A site that mixes nonpolar, polar and charged side chains poses a chemical problem: a binder must displace water from the oily parts without leaving buried polar groups unpaired. Here that site lies on the helices of the PTS lactose/cellobiose transporter subunit IIA from Clostridium sp.

Target sequence: MESLEMFCVQIISNVGLARSNYIEAINKAREEDFKGAEECIASGKEKFLKGHELHLELFKNEENSNMSISTSVLLMHAEDQLMSAEGFKIIAEELIESYKRINNIEKIIKCES

Starting minibinder, 92 residues: DDHAVSMVIQDIIDFVRPVVGAVIREDGDDGEEVIEELEEFLTRALEVVLETLADNGIDVDEYEEPFAEALVEVRREVKALAAEDDDDDDDD

The predicted pose of the binder on its target:
Amino acid sequence: MESLEMFCVQIISNVGLARSNYIEAINKAREEDFKGAEECIASGKEKFLKGHELHLELFKNEENSNMSISTSVLLMHAEDQLMSAEGFKIIAEELIESYKRINNIEKIIKCES
Amino acid sequence: DDHAVSMVIQDIIDFVRPVVGAVIREDGDDGEEVIEELEEFLTRALEVVLETLADNGIDVDEYEEPFAEALVEVRREVKALAAEDDDDDDDD
């Protein structure tokens, strides 16, 4: 990893993958594929960890940086994407549990009718 | 899986577009220097995206064509933005 800008691109890429997996987990839970949903959560966490570790590495290498305005905007976006991915994880986990409860209630109603 | 990867590619392209626009407006040049710097940045950024996908176990050969198409589209948009600044359309 050679430049601050490329560090930011790597963070954005890894946490973007994490966020996309969390969104897919919600979609799979809505379709009652709860095993697939949990696998997407696990995959998202793995990718988020890579992005978070890159973010920590960024501050260890600050001696190289004389940040331009465009680089500062890119860093702010990378940090926004980190926070966004964390939020999607929390929401996805709650929605998976909600869909599981709905699915269980529907099964009970069908069996009792 | 494939949809997650496509969403990441699109998110990066969608983010790069406004950053490119901000750089062009800040620089205030006739656009040729901005275009050269942006093409170099985009090439490096997309290479880093492909490396990141590969590091995450994603077969990047499967996504090589969508990346090339997205890069062409972004480069076209950058050239269009630079052309708008040169045309003096605001004088009307």

All structures and effects on binding are computed, and none has been tested experimentally. Each round mutates the template, meaning the best design so far. The first template is the starting design, which has no reliable modelled position on the target.

## Round 1: Two helices

What do A4Q and I12A in binder helix 1 do together with T52S and N56D in helix 2? The original residues have no assignable contacts.

Prediction: The combined effect is negative, and the template stays. The variant cannot be placed reliably either, so the cause is unclear.

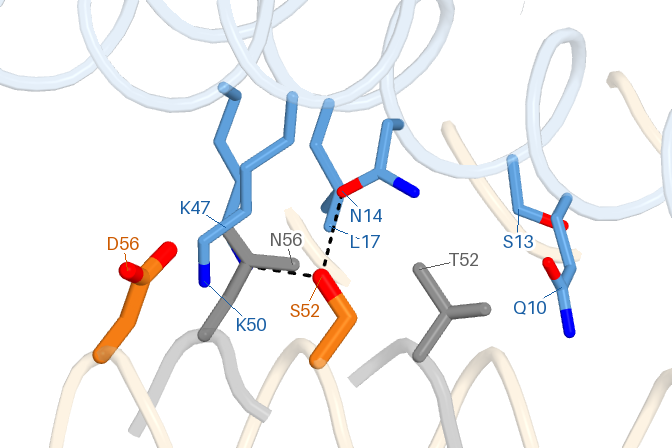
T52S and N56D, with old side chains in gray, new ones in orange, and target Gln10, Ser13, Asn14, Leu17, Lys47 and Lys50 in blue. Here and below, any dashes link polar atoms that lie close in one sampled model; the text goes by what most predictions agree on, which may be fewer bonds.

## Round 2: Leucine at 41

How does F41L fare, trading an aromatic ring in binder helix 2 for a smaller, branched side chain? The ring has no established partners.

Prediction: Modelled affinity decreases, and the binder keeps Phe41. There is no dependable pose to explain why.

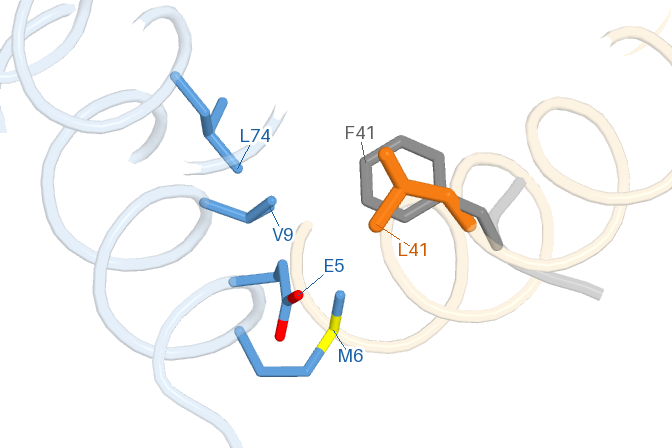
F41L with target Glu5, Met6, Val9 and Leu74.

## Round 3: Glutamate at 83

What happens when A83E adds a negative charge to binder helix 3, at an alanine with no known contacts?

Prediction: The mutation is expected to be about neutral and is not adopted. The binder's placement remains uncertain.

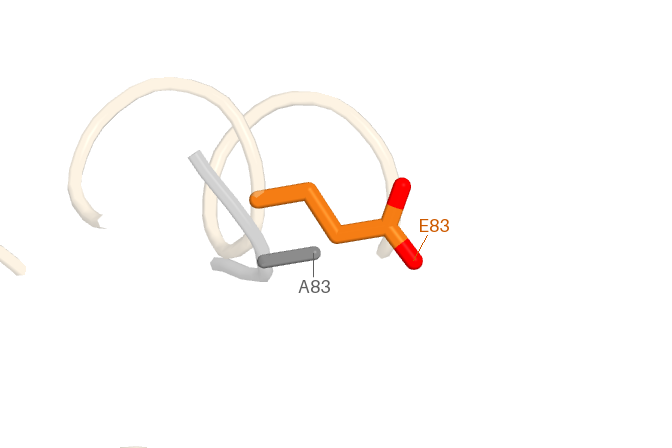
A83E, with no target residue close enough to draw.

## Round 4: Helices and a loop

What follows from F15Y in binder helix 1, R44K and N56L in helix 2, and I58L in a loop? The partners of the old residues are undefined.

Prediction: The modelled interaction gets weaker, and the set is dropped. With four changes and no trustworthy pose, none can be singled out.

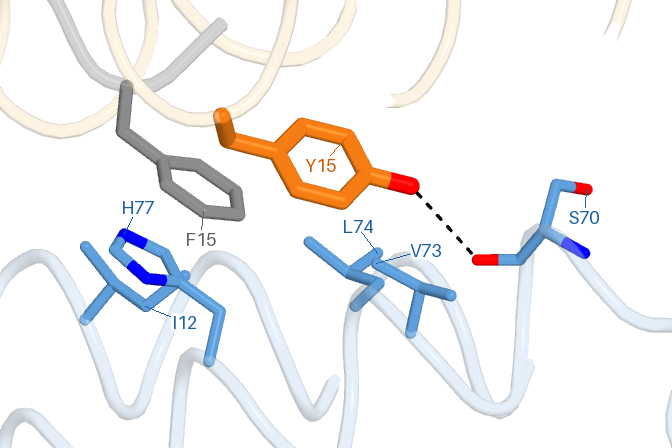
F15Y with target Ile12, Ser70, Val73, Leu74 and His77.

## Round 5: Histidine at 11

Does it matter if D11H replaces an acid in binder helix 1, its contacts unresolved, with an imidazole ring?

Prediction: Computed affinity is essentially unchanged, and no clear pose emerges. The template keeps Asp11.

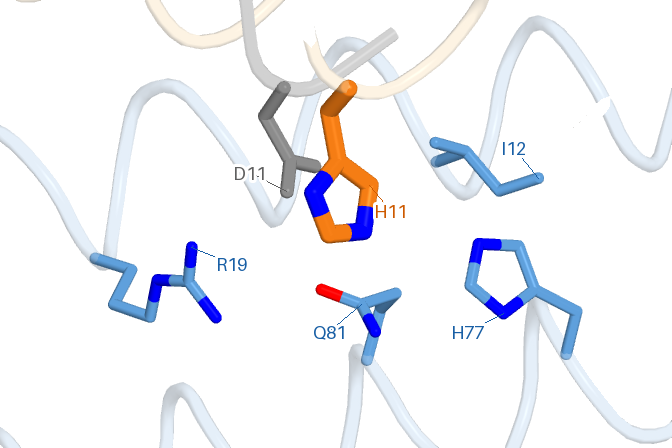
D11H with target Ile12, Arg19, His77 and Gln81.

## Round 6: Histidine at 52

What does T52H do in binder helix 2, where the threonine has no defined partner?

Prediction: It is computed to be deleterious and is discarded. The variant also lacks a convincing pose, so contacts offer no explanation.

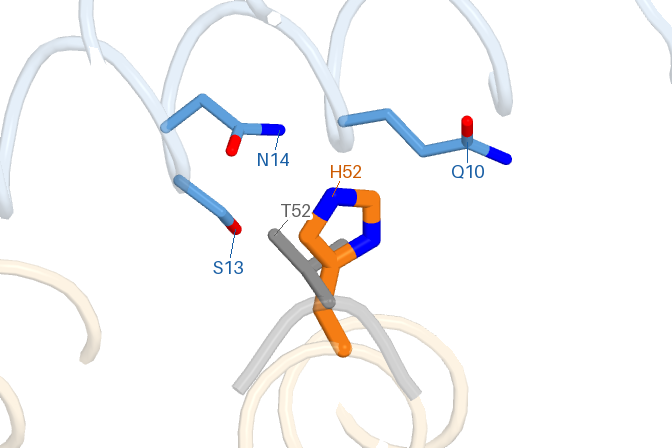
T52H with target Gln10, Ser13 and Asn14.

## Round 7: Tryptophan at 41

How does the binder respond when F41W enlarges the helix 2 ring, whose contacts are undetermined?

Prediction: The modelled effect is roughly neutral, the pose stays uncertain, and the template is unchanged. Taken with F41L, this tentatively suggests that the position prefers a large aromatic side chain.

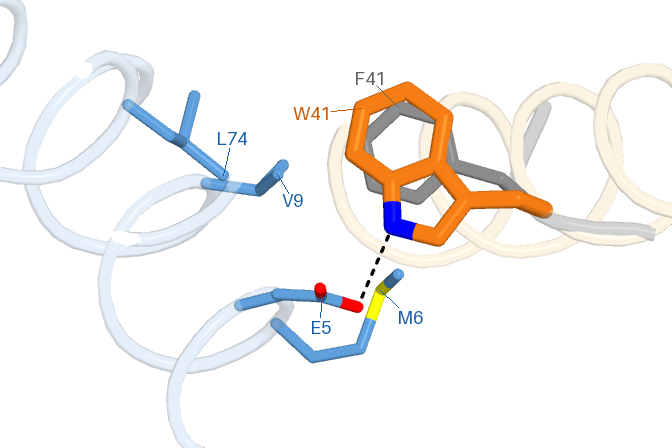
F41W with target Glu5, Met6, Val9 and Leu74.

## Round 8: Alanine at 15

What happens when F15A cuts a phenylalanine in binder helix 1 back to a methyl side chain? The old ring has no assignable contacts.

Prediction: Modelled affinity increases greatly, and this variant becomes the template. The binder now takes a well-defined position, with its Ala15 against target His77. The ring probably kept the helices from approaching closely, which would also fit the unresolved pose of the variant carrying F15Y.

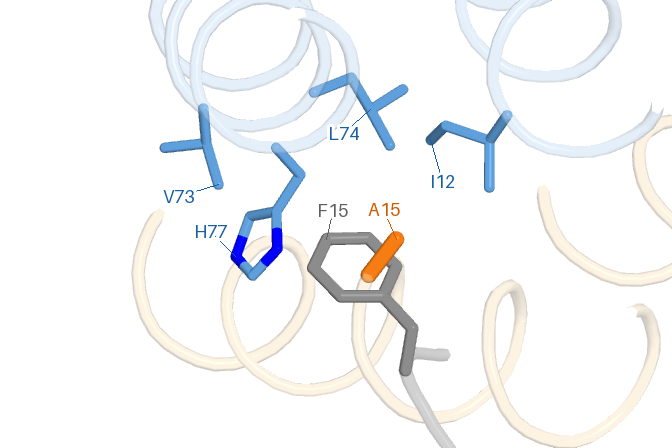
F15A with target Ile12, Val73, Leu74 and His77.

## Round 9: Along helix 2

What do F41K, T52Y, L53Q and D55E do together? In the template, binder Phe41 rests against target Glu5, Met6 and Leu74. Binder Thr52 meets target Ser13, binder Leu53 meets target Leu17, and binder Asp55 grazes target Lys50.

Prediction: The set is expected to destabilize the complex severely and is rejected. The defined pose disappears. Making two hydrophobic contact residues charged or polar is a plausible cause, though the bulky tyrosine may contribute.

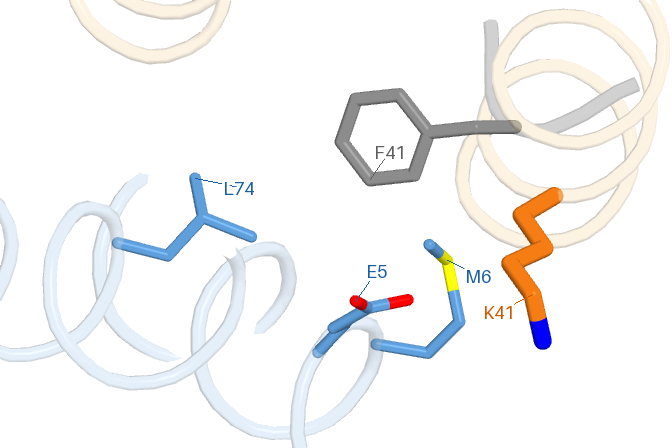
F41K, laid onto the template's pose, with target Glu5, Met6 and Leu74.

## Round 10: Three helices

What is the effect of E26Q, T52V, R76E and K79E? Binder Glu26 in helix 1 touches target Ile69, and binder Thr52 touches target Ser13. Arg76 and Lys79, in binder helix 3, make no lasting target contact.

Prediction: The modelled interaction gets stronger, and all four mutations enter the template. Binder Val52 reaches target Gln10 as well as Ser13, binder Gln26 only brushes target Ile69, and neither new glutamate steadily engages the target. Swapping a hydroxyl for a methyl at binder position 52 may improve packing, but the charge changes could matter too.

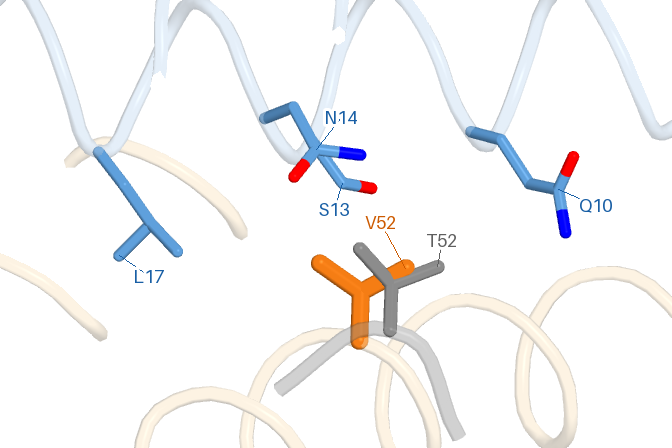
T52V with target Gln10, Ser13, Asn14 and Leu17.

## Round 11: Two adjacent pairs

How do D11N and I12T in helix 1 combine with R44Y and A45P in helix 2? Binder Asp11 and Arg44 form salt bridges with target Arg19 and Glu2, respectively. Binder Ile12 lies against target Val9 and Ile12, while binder Arg44 and Ala45 both touch target Met6.

Prediction: Computed affinity decreases sharply, so the template stands. The variant has no reliable placement. Lost salt bridges, a more polar position 12 and a helix-disrupting proline could each be responsible.

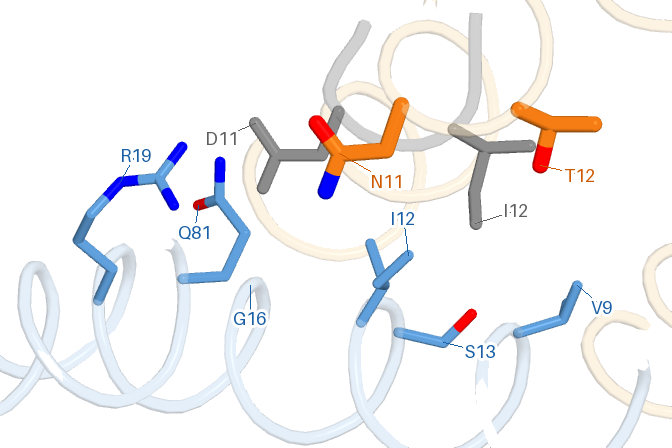
D11N and I12T, laid onto the template's pose, with target Val9, Ile12, Ser13, Gly16, Arg19 and Gln81.

## Round 12: Lysine at 45

What does A45K do alone, where the binder's helix 2 alanine sits against target Met6?

Prediction: The computed effect is strongly negative, and the binder keeps Ala45. The complex loses its defined arrangement, probably because a long, charged side chain fits poorly where a methyl group met methionine.

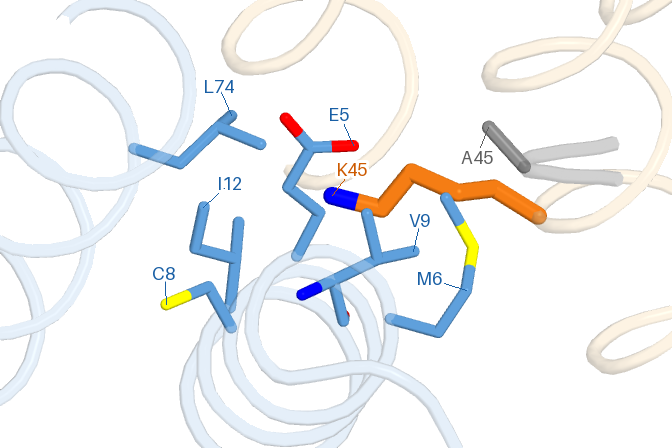
A45K, laid onto the template's pose, with target Glu5, Met6, Cys8, Val9, Ile12 and Leu74.

## Round 13: Arginine at 71

What comes of L71R in binder helix 3, where the leucine has no persistent target contact?

Prediction: The mutation is expected to be highly deleterious and is not kept. The arginine makes no steady contact either, but target Val9 loses binder Ile12 as a partner and gains binder Ala45. That small shift hardly explains the result; the charge may disturb the binder's own helix packing.

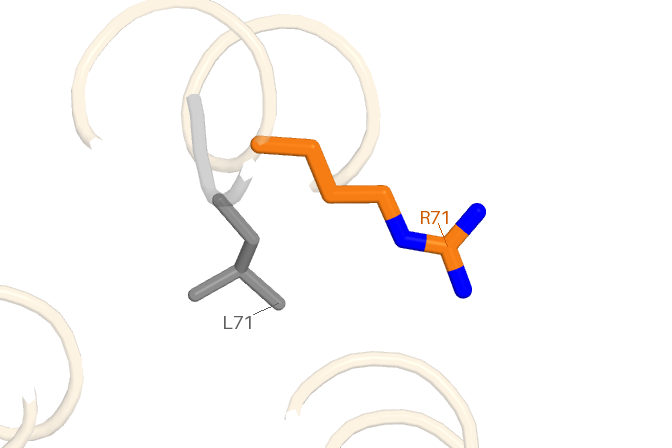
L71R, with no target residue near enough to show.

## Round 14: Three valines and an asparagine

How do V23M in helix 1 and V48W, V52A and N56D in helix 2 fare? Binder Val23 skims target Ser70, and binder Val48 nestles among target Met6, Val9 and Gln10. Binder Val52 meets target Gln10 and Ser13, while binder Asn56 touches target Leu17 and Lys47, hydrogen bonding to the lysine.

Prediction: The modelled interaction gets much weaker, and the template is retained. No dependable pose remains. Tryptophan may overcrowd a close contact, although reduced packing at binder position 52 or either other change could share the blame.

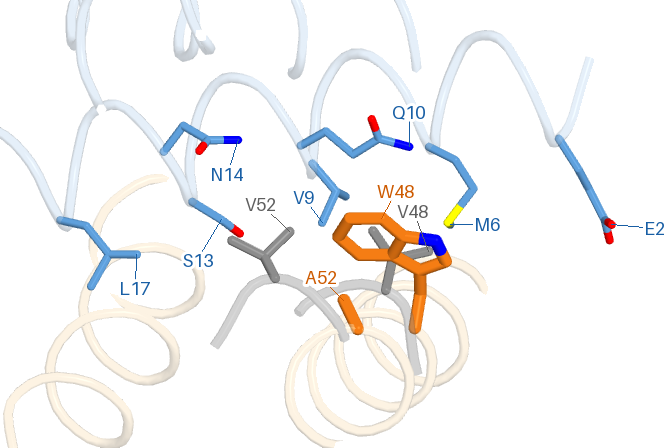
V48W and V52A with target Glu2, Met6, Val9, Gln10, Ser13, Asn14 and Leu17.

## Round 15: Phenylalanine at 53

What happens when L53F puts a ring in binder helix 2, where leucine leans on target Leu17?

Prediction: It is computed to destabilize the complex greatly, so the binder keeps Leu53. The ring still meets target Leu17. Elsewhere, binder Asp11 touches and hydrogen bonds to target His77, and binder Val16 reaches target Leu74, but binder Met7 loses target Arg19, Ser20 and Ile23. The extra bulk may shift helix 1, at a cost the new contacts do not repay.

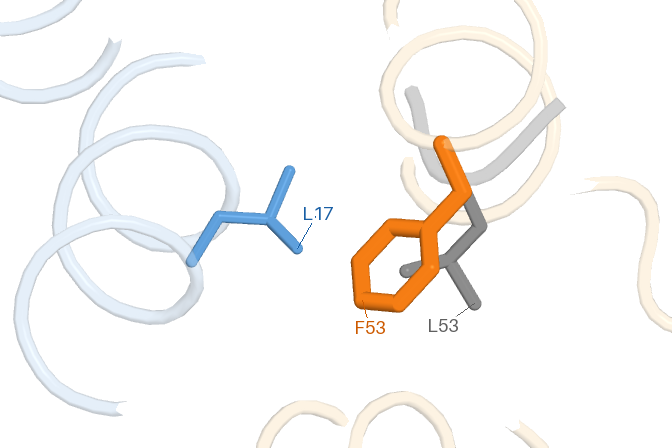
L53F with target Leu17.

## Round 16: Aspartate at 18

What does P18D do in binder helix 1, where the proline contacts target Val73?

Prediction: The mutation is expected to be beneficial and joins the template. Binder Asp18 hydrogen bonds to target His77, and binder Gln26 settles against target Ile69. The gain may come from the new polar bond, from a more regular helix without proline, or from both.

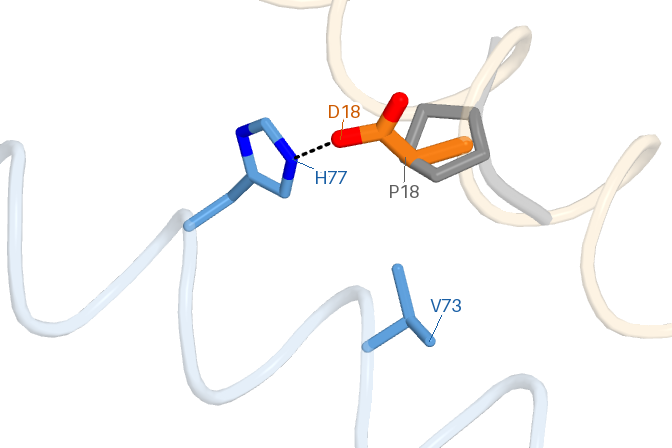
P18D with target Val73 and His77.

## What this target wants

The best design overall carries F15A, P18D, E26Q, T52V, R76E and K79E. Its predicted affinity is far higher than that of the start, and its interface is modelled with confidence.

Final sequence: DDHAVSMVIQDIIDAVRDVVGAVIRQDGDDGEEVIEELEEFLTRALEVVLEVLADNGIDVDEYEEPFAEALVEVREEVEALAAEDDDDDDDD

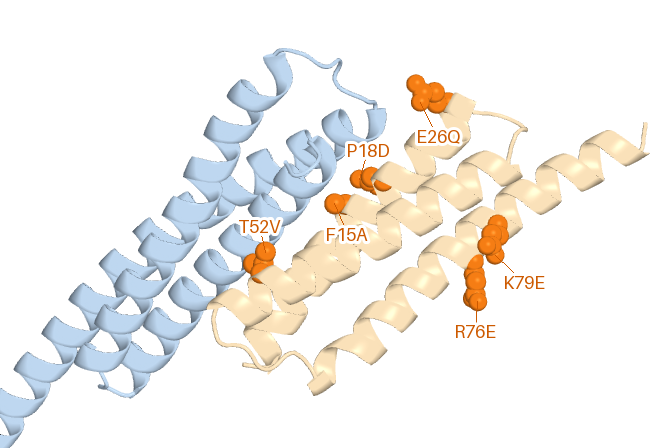
The final complex, with the target in pale blue, the binder in pale orange, and side chains that differ from the start as orange spheres.

The predictions favor a closely fitted, largely nonpolar face on binder helices 1 and 2. The clearest preferences are for small side chains: alanine at 15 against target His77, and alanine at 45 against target Met6. Around them, binder Ile12, Val48, Val52 and Leu53 supply medium-sized hydrophobic groups along the target stretch from Met6 to Leu17. Binder Phe41 covers target Met6 and Leu74, and binder Met7 reaches target Arg19, Ser20 and Ile23.

The favored polar residues have specific partners: binder Asp18 with target His77, binder Asp11 with target Arg19, and binder Arg44 with target Glu2. Only the first is supported by a single mutation.

The predictions argue against rings at binder positions 15 and 53, lysine at 45, and arginine at 71, even though that position lies outside the interface. Less certainly, because these changes came in groups, they disfavor bulk at 48, proline within helix 2, and polar replacements for the hydrophobic contact residues.